Student: The target is a DUF3343 domain-containing protein from a Syntrophomonadaceae bacterium: MNNQADGDIGSLIKLREYGVVTFMSTSSALKAERVMKAAERTFLVIPTPREISTSCGLSLKVVPEDINEFCQILREGGVDIDGVYHLSKDGRKTEVNRLNV

The starting nanobody, numbered sequentially, is: QVQLQESGGGLVQAGGSLRLSCAASGTTISNKLAGWYRQAPGKEREFVAAIQITDATYYADSVKGRFTISRDNAKNTVYLQMNSLKPEDTAVYYCAVFEFDPDTFDPTEYWGQGTQVTVSS

Modelled complex:
């Protein structure tokens, strides 16, 4: 039983701390979805949060612990990443940090 | 007002099949994440299946290969085809729809009332 690998999308939906991976285009975001789904990783496709500067309107939401692995798999799959961010909510305010991954 | 109405539950023998439907009103499901969850007595509600805004589908390991989620945007309805049912699948099944918005941190959640599925040996 492998559900210990954070395979529950429902848990990811409600996270208050998460990673966001952005892309240069919609076609890159869709390729990213195919690559990560084939790699059997858990993620959501979300509209890019307003706090992140303008890019493609679709992004991947991921568990923070998975960010580095996601980026590695995406790059090996030939997907160009625009940016990688860590987001969290501290009561009233969203904190956004761009990561160098 | 947004309402999700589940149907198709019931009593079925192990090895049998059921198809659940979730008809949505007051919102459009084509651009939202939709899913099915279930809750057995004395247990937490657990994820079963989801369909993304891109139509990509996801399944809990316990149902993979046996259950299929789909949606019909023209009927504004989400389906769960359940094959090869086991007694362990006995639960109340809930339809859920999640709307993500770039201006909000948390998604808006909509839930149905649930439909009972009972699988007897």

Tutor: All structures and outcomes here are computed predictions of the interface, not measurements.

Student: The first trial is I53V+F100W+D101Y+D103K. Binder Ile53 touches target Val45, and Phe100 touches target Ile13, Leu44, Ile46 and Pro47. Asp101 has no steady partner, while Asp103 pairs with target Arg50. What happens?

Tutor: It is predicted to be strongly deleterious. Trp100 loses Ile13, the salt bridge disappears, and binder Pro102 loses its backbone hydrogen bond to Arg50. Lysine beside arginine may be unfavorable, but no change is isolated.

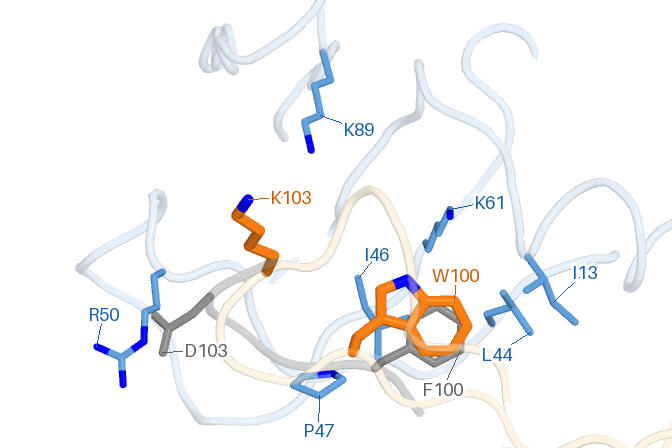
F100W and D103K near target Ile46, Pro47 and Arg50, with old side chains gray, new ones orange and target residues blue. Each close-up shows one of several predicted models, with close polar atoms joined by dashes; the text counts only contacts that most of the models share.

Student: And Y58R+F100T+P102Y? Tyr58 lies against target Ile9, Lys37 and Phe43, Phe100 covers its hydrophobic patch, and Pro102 meets target Pro47 and Arg50.

Tutor: This underperforms in silico, and the pose shifts. Thr100 keeps only Ile46 and Pro47, Arg58 only Ile9, and Tyr102 moves to target Pro49. Losing aromatic coverage and proline's rigidity may unsettle CDR3.

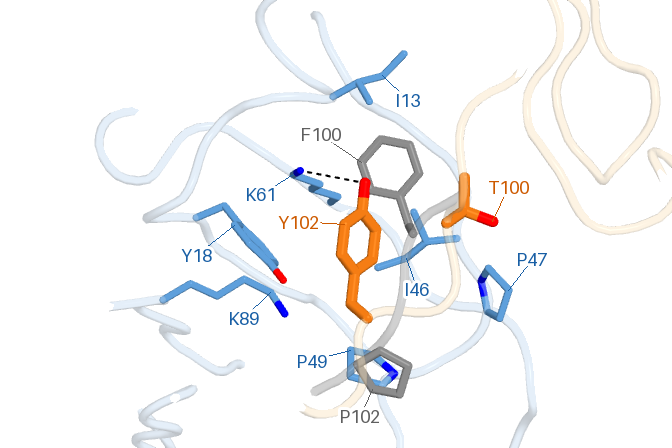
P102Y and F100T near target Ile46, Pro47 and Pro49, with the old binder overlaid on the new pose.

Student: What about Y58N alone, replacing that CDR2 ring?

Tutor: It is predicted to be beneficial and becomes the parent. Asn58 retains only target Ile9, so the ring seems dispensable, though the contacts don't explain the gain.

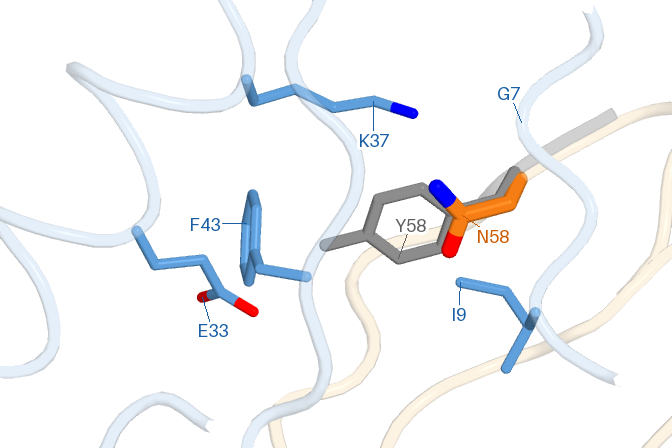
Y58N beside target Ile9, Lys37 and Phe43.

Student: Next is L33F+Q52N+F105W+D106S. Leu33 touches target Ile13, and Gln52 hydrogen-bonds to the target backbone at Phe43 and Val45. Phe105 rests on target Arg16, Tyr18, Ser88, Lys89 and Thr94, and Asp106 pairs with Arg16.

Tutor: Predicted binding is much weaker. Asn52 bonds to target Glu33 instead, perhaps too short to reach the strand. Phe33 trades Ile13 for Leu44, Trp105 shifts toward Ile46 and Pro49, and Ser106 loses the salt bridge.

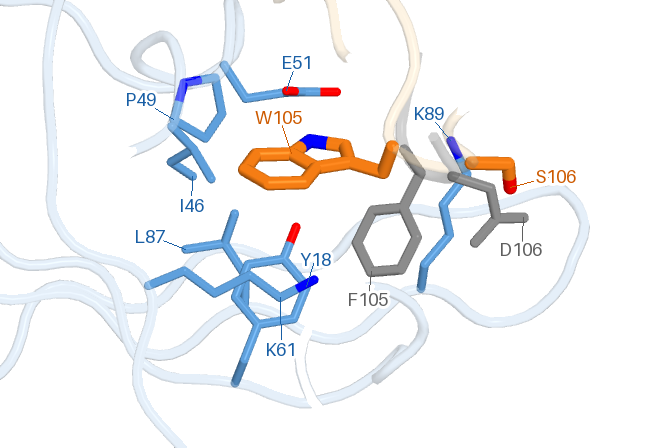
F105W and D106S near target Tyr18, Ile46, Pro49 and Lys89.

Student: How does F98D+E99N+F105V fare? Phe98 touches target Ile13, Glu99 has no steady contact, and Phe105 sits by target Tyr18 and Lys89.

Tutor: It badly underperforms the parent in silico. Asp98 still meets Ile13, but Val105 touches only target Arg92, and binder Pro102 loses Pro47 and Arg50. CDR3 appears displaced.

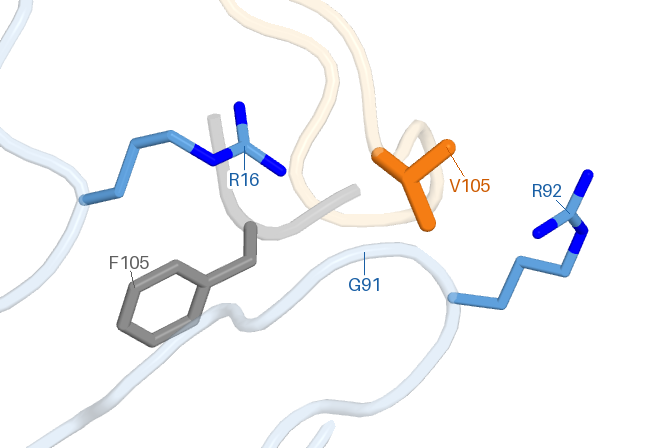
F105V near target Arg16 and Arg92, with the old binder overlaid on the new pose.

Student: Take F98L+D103L+D106H. Phe98 meets target Ile13, and the aspartates pair with target Arg50 and Arg16.

Tutor: The predicted effect is strongly deleterious, with no reliable pose. Removing both acids opposite arginines is a plausible cause, but there are no contacts to check.

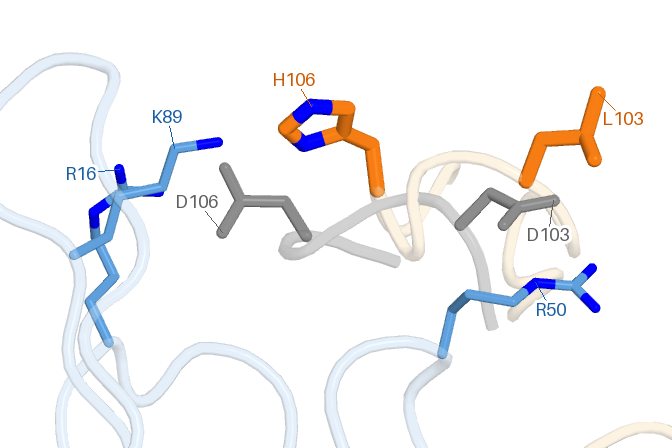
D106H and D103L near target Arg16 and Arg50, with the variant overlaid on the earlier pose.

Student: And T57Q+F98R+D103N+F105V? Thr57 makes a backbone hydrogen bond to target Lys37, while the others meet target Ile13, Arg50 and the Tyr18 patch, respectively.

Tutor: It is predicted to bind more weakly. Gln57 and Arg98 keep their partners, Asn103 hydrogen-bonds to Arg50, and Val105 touches only Lys89. Binder Phe100 loses Ile13 and Leu44, so thinner packing may contribute.

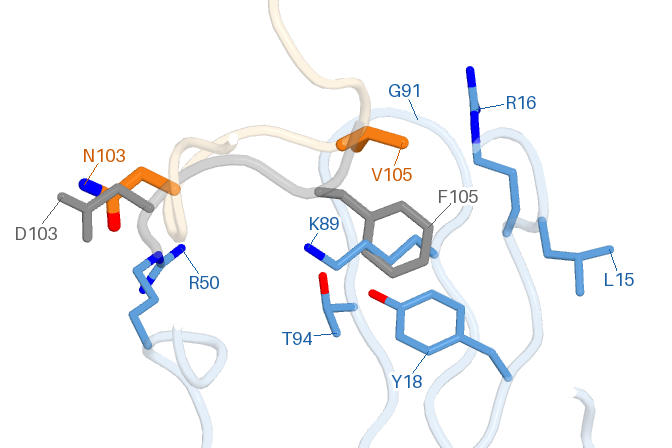
F105V and D103N near target Tyr18, Arg50 and Lys89.

Student: What of L33M+T54L+D103K? Leu33 touches target Ile13, Asp103 pairs with target Arg50, and Thr54 contacts target Leu30, Val45 and Glu33, hydrogen-bonding to the last.

Tutor: It is predicted to be neutral, so the parent stays. Met33 spans target Ile9, Ile13 and Leu44, Leu54 reaches target Leu58, and Lys103 lies against Arg50. Added hydrophobic packing may offset the lost polar bonds, so that salt bridge seems dispensable here.

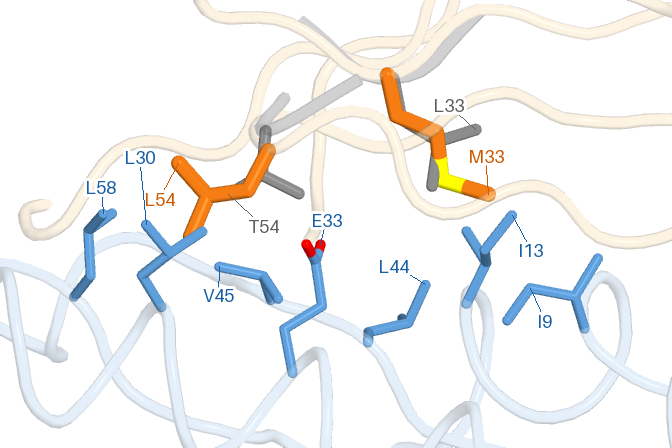
T54L and L33M near target Ile13, Leu30, Leu44 and Leu58.

Student: Now F98D+F105V+P107V. Phe98 and Pro107 both touch target Ile13, and Phe105 occupies the Tyr18 patch.

Tutor: This outperforms in silico, and all three changes carry forward. Val105 settles against target Pro49, Leu87, Lys89 and Thr94, and binder Thr104 gains a backbone hydrogen bond to Lys89. Asp98 keeps Ile13, which Val107 only grazes, and binder Asp106 leaves Arg16. The first two changes fared badly with E99N, so removing Pro107 may let the loop resettle, though keeping Glu99 could also matter.

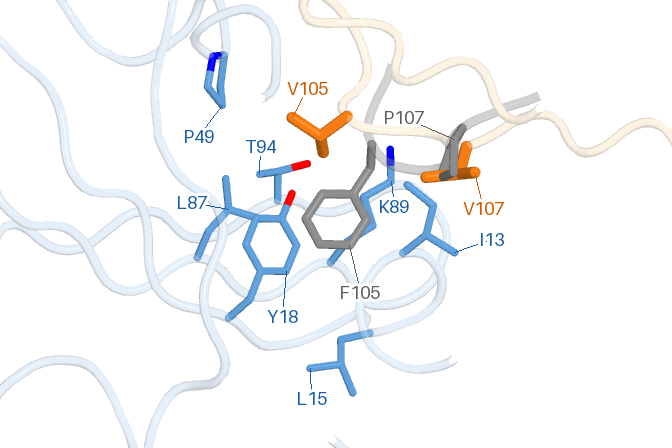
F105V and P107V near target Ile13, Pro49, Leu87 and Lys89.

Student: Does D103E matter? Asp103 still pairs with target Arg50.

Tutor: The prediction is essentially unchanged, and Asp103 stays. Glu103 keeps the salt bridge and adds packing, suggesting either acid's length suits the flexible arginine.

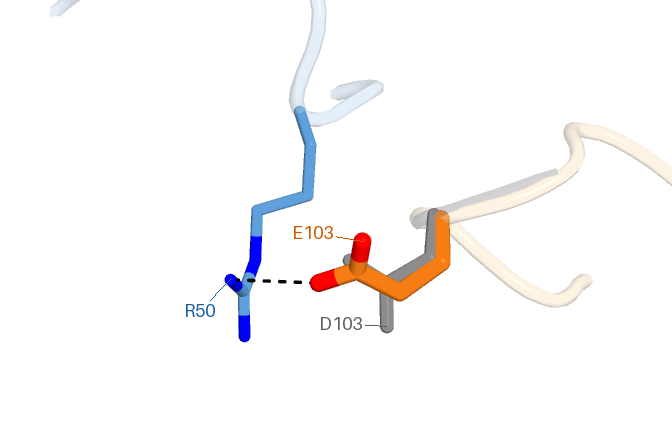
D103E beside target Arg50.

Student: And I53W, where isoleucine rests on target Val45 and Ile46?

Tutor: Alone, it is predicted to be strongly deleterious. Trp53 hydrogen-bonds to Val45's backbone and reaches target Leu58, but loses Ile46. The large ring probably fits this strand less well than a branched aliphatic chain.

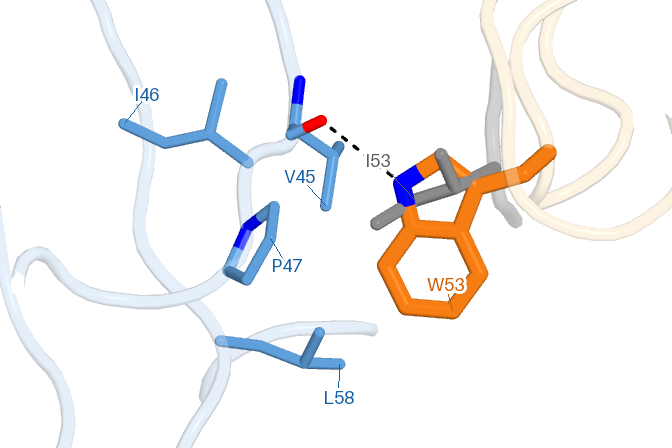
I53W near target Val45, Ile46 and Leu58.

Student: Consider T54W+T57Y+V107W. Thr54 bonds to target Glu33, Thr57 to target Lys37, and Val107 grazes target Ile13.

Tutor: Weaker binding is predicted. Trp54 spreads over target Ala29, Leu30, Glu33 and Leu58, and Trp107 reaches Ile13, Leu44 and Ile46. Yet both threonines' hydrogen bonds vanish and binder Ile53 loses Ile46, so the bulk may disturb the fit.

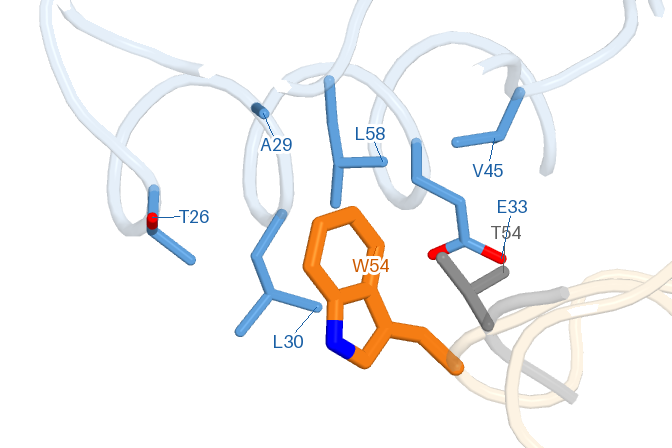
T54W near target Ala29, Leu30, Glu33 and Leu58.

Student: What about Q52K+F100L+D103E? Gln52 bonds to the target's backbone, Phe100 now covers target Ile46, Pro47 and Pro49, and Asp103 pairs with target Arg50.

Tutor: It falls far behind in silico, without a dependable pose. D103E was neutral alone, so suspicion falls on the others. Lysine lacks glutamine's ability to both donate and accept hydrogen bonds, and leucine covers less surface than phenylalanine.

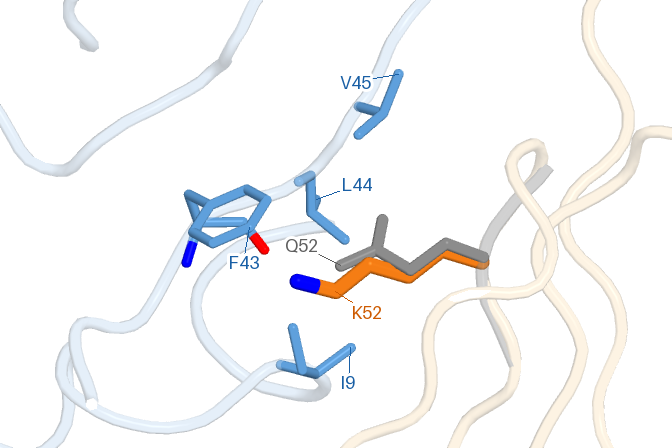
Q52K near target Phe43, Leu44 and Val45, with the variant overlaid on the earlier pose.

Student: Next, S30E+N58D+D98F+T108Y. Ser30 and Thr108 have no steady partners, Asn58 touches target Ile9, and Asp98 target Ile13.

Tutor: The set is predicted to be neutral and isn't kept. Asp58 adds a salt bridge to target Lys37, Phe98 touches Ile13, and the other two stay unengaged. A new ion pair needn't bring a net gain.

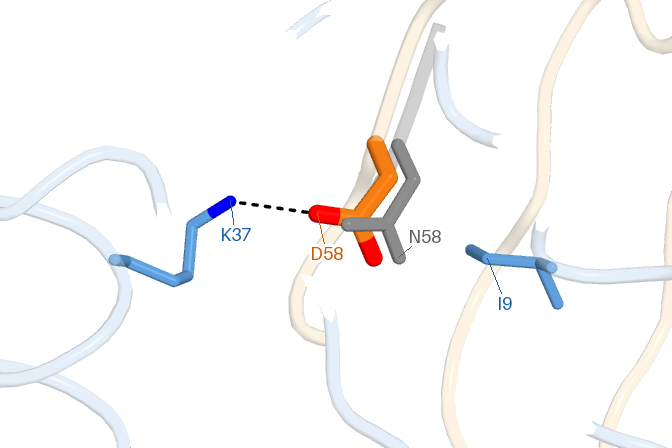
N58D beside target Ile9 and Lys37.

Student: And K32L+A34V+A56G+Y59P? Only Ala56 has a steady contact, with target Glu33.

Tutor: Tighter binding is predicted, making this the parent. Gly56 only brushes Glu33, and the others remain out of contact. However, binder Gln52 gains packing on target Val45, Ile53 reaches target Leu58, and Thr57 adds a hydrogen bond to target Lys37. The changes may reposition CDR2 indirectly, though none can be credited alone.

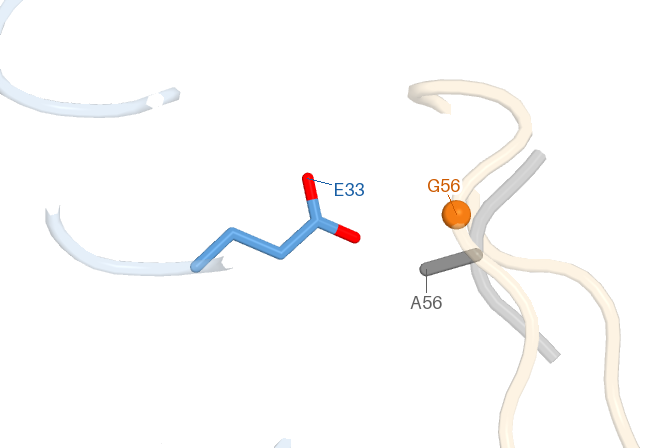
A56G beside target Glu33.

Student: How about L33Y+F100Y+D103E+E109S? Leu33 touches target Ile13 and Leu44, Phe100 covers target Ile46, Pro47 and Pro49, and the acids pair with target Arg50 and Lys14.

Tutor: It underperforms in silico. Tyr100 hydrogen-bonds to target Tyr18 but loses Pro49, Tyr33 loses Ile13, and Ser109 gives up Lys14. Glu103 keeps its salt bridge, so those other losses are likelier causes.

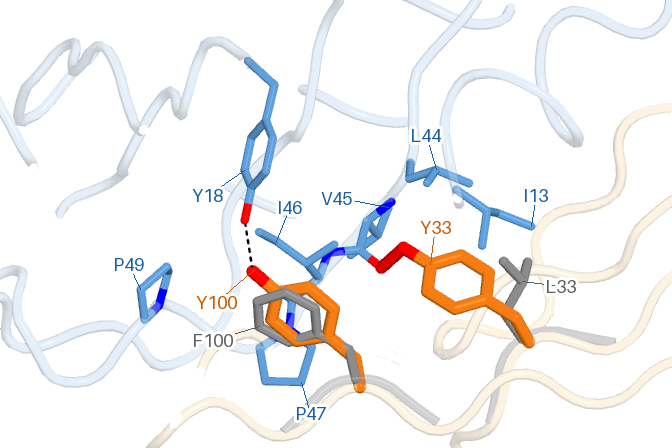
F100Y and L33Y near target Ile13, Tyr18, Leu44 and Pro49.

Student: Then L33G+D98N+V105Y+D106N? Leu33 and Asp98 meet target Ile13, Val105 sits among target Pro49, Leu87, Lys89 and Thr94, and Asp106 now pairs with Lys89.

Tutor: A large drop in binding is predicted. Asn98 keeps Ile13, but Gly33 touches nothing steadily, Tyr105 swings toward target Glu51, and Asn106 loses the salt bridge. Poorer packing and lost charge probably both contribute.

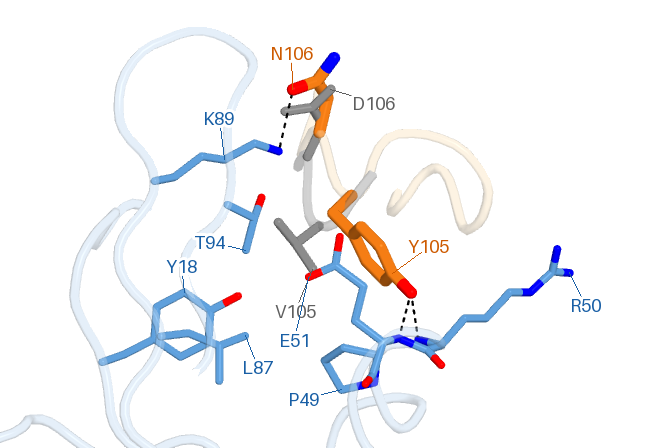
V105Y and D106N near target Pro49, Glu51, Leu87 and Lys89.

Student: And L33F+I53F+P102E? Leu33 touches target Ile13 and Leu44, Ile53 target Val45 through Pro47 plus Leu58, and Pro102 target Pro47 and Arg50.

Tutor: It is predicted to be strongly deleterious, and no convincing pose emerges. Crowding by the rings would fit earlier results, though losing proline may also loosen CDR3.

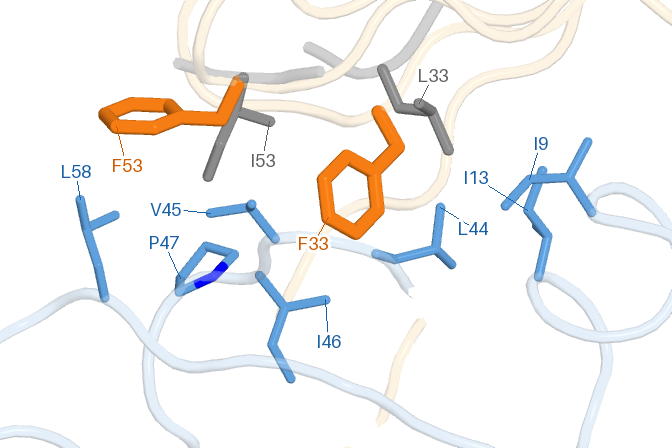
I53F and L33F near target Ile13, Leu44, Val45 and Ile46.

Student: Which design comes out best?

Tutor: The one combining Y58N, F98D+F105V+P107V and K32L+A34V+A56G+Y59P, which far outperforms the start in silico with a confidently modelled interface: QVQLQESGGGLVQAGGSLRLSCAASGTTISNLLVGWYRQAPGKEREFVAAIQITDGTNPADSVKGRFTISRDNAKNTVYLQMNSLKPEDTAVYYCAVDEFDPDTVDVTEYWGQGTQVTVSS

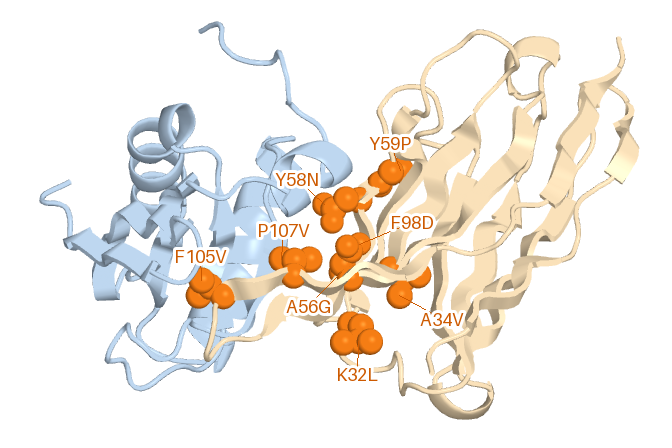
The final complex, with the target pale blue, the binder pale orange and side chains that differ from the start as orange spheres.

Student: So what does this target want from a binder?

Tutor: The predictions favor close hydrophobic packing along the target's Leu44 to Pro49 stretch and nearby Ile13, supplied by a flexible aliphatic residue at binder position 33, Ile53, Phe100 and Pro102. Binder Gln52 bonds to the strand's backbone, while Thr54 and Thr57 bond to target Glu33 and Lys37. Asparagine outperforms tyrosine at 58, and Val105 suits the target's Leu87 patch in the loop carrying Asp98 and Val107. Acids at binder 103, 106 and 109 complement target Arg50, Lys89 and Lys14, although 103 tolerates variation.

They disfavor tryptophan at 53 most clearly. With less certainty, since these changes came in groups, avoid aromatics or glycine at 33, replacing Gln52, Phe100 or Pro102, and removing the charge at 106. Extra bulk and extra contacts don't by themselves improve the predicted fit.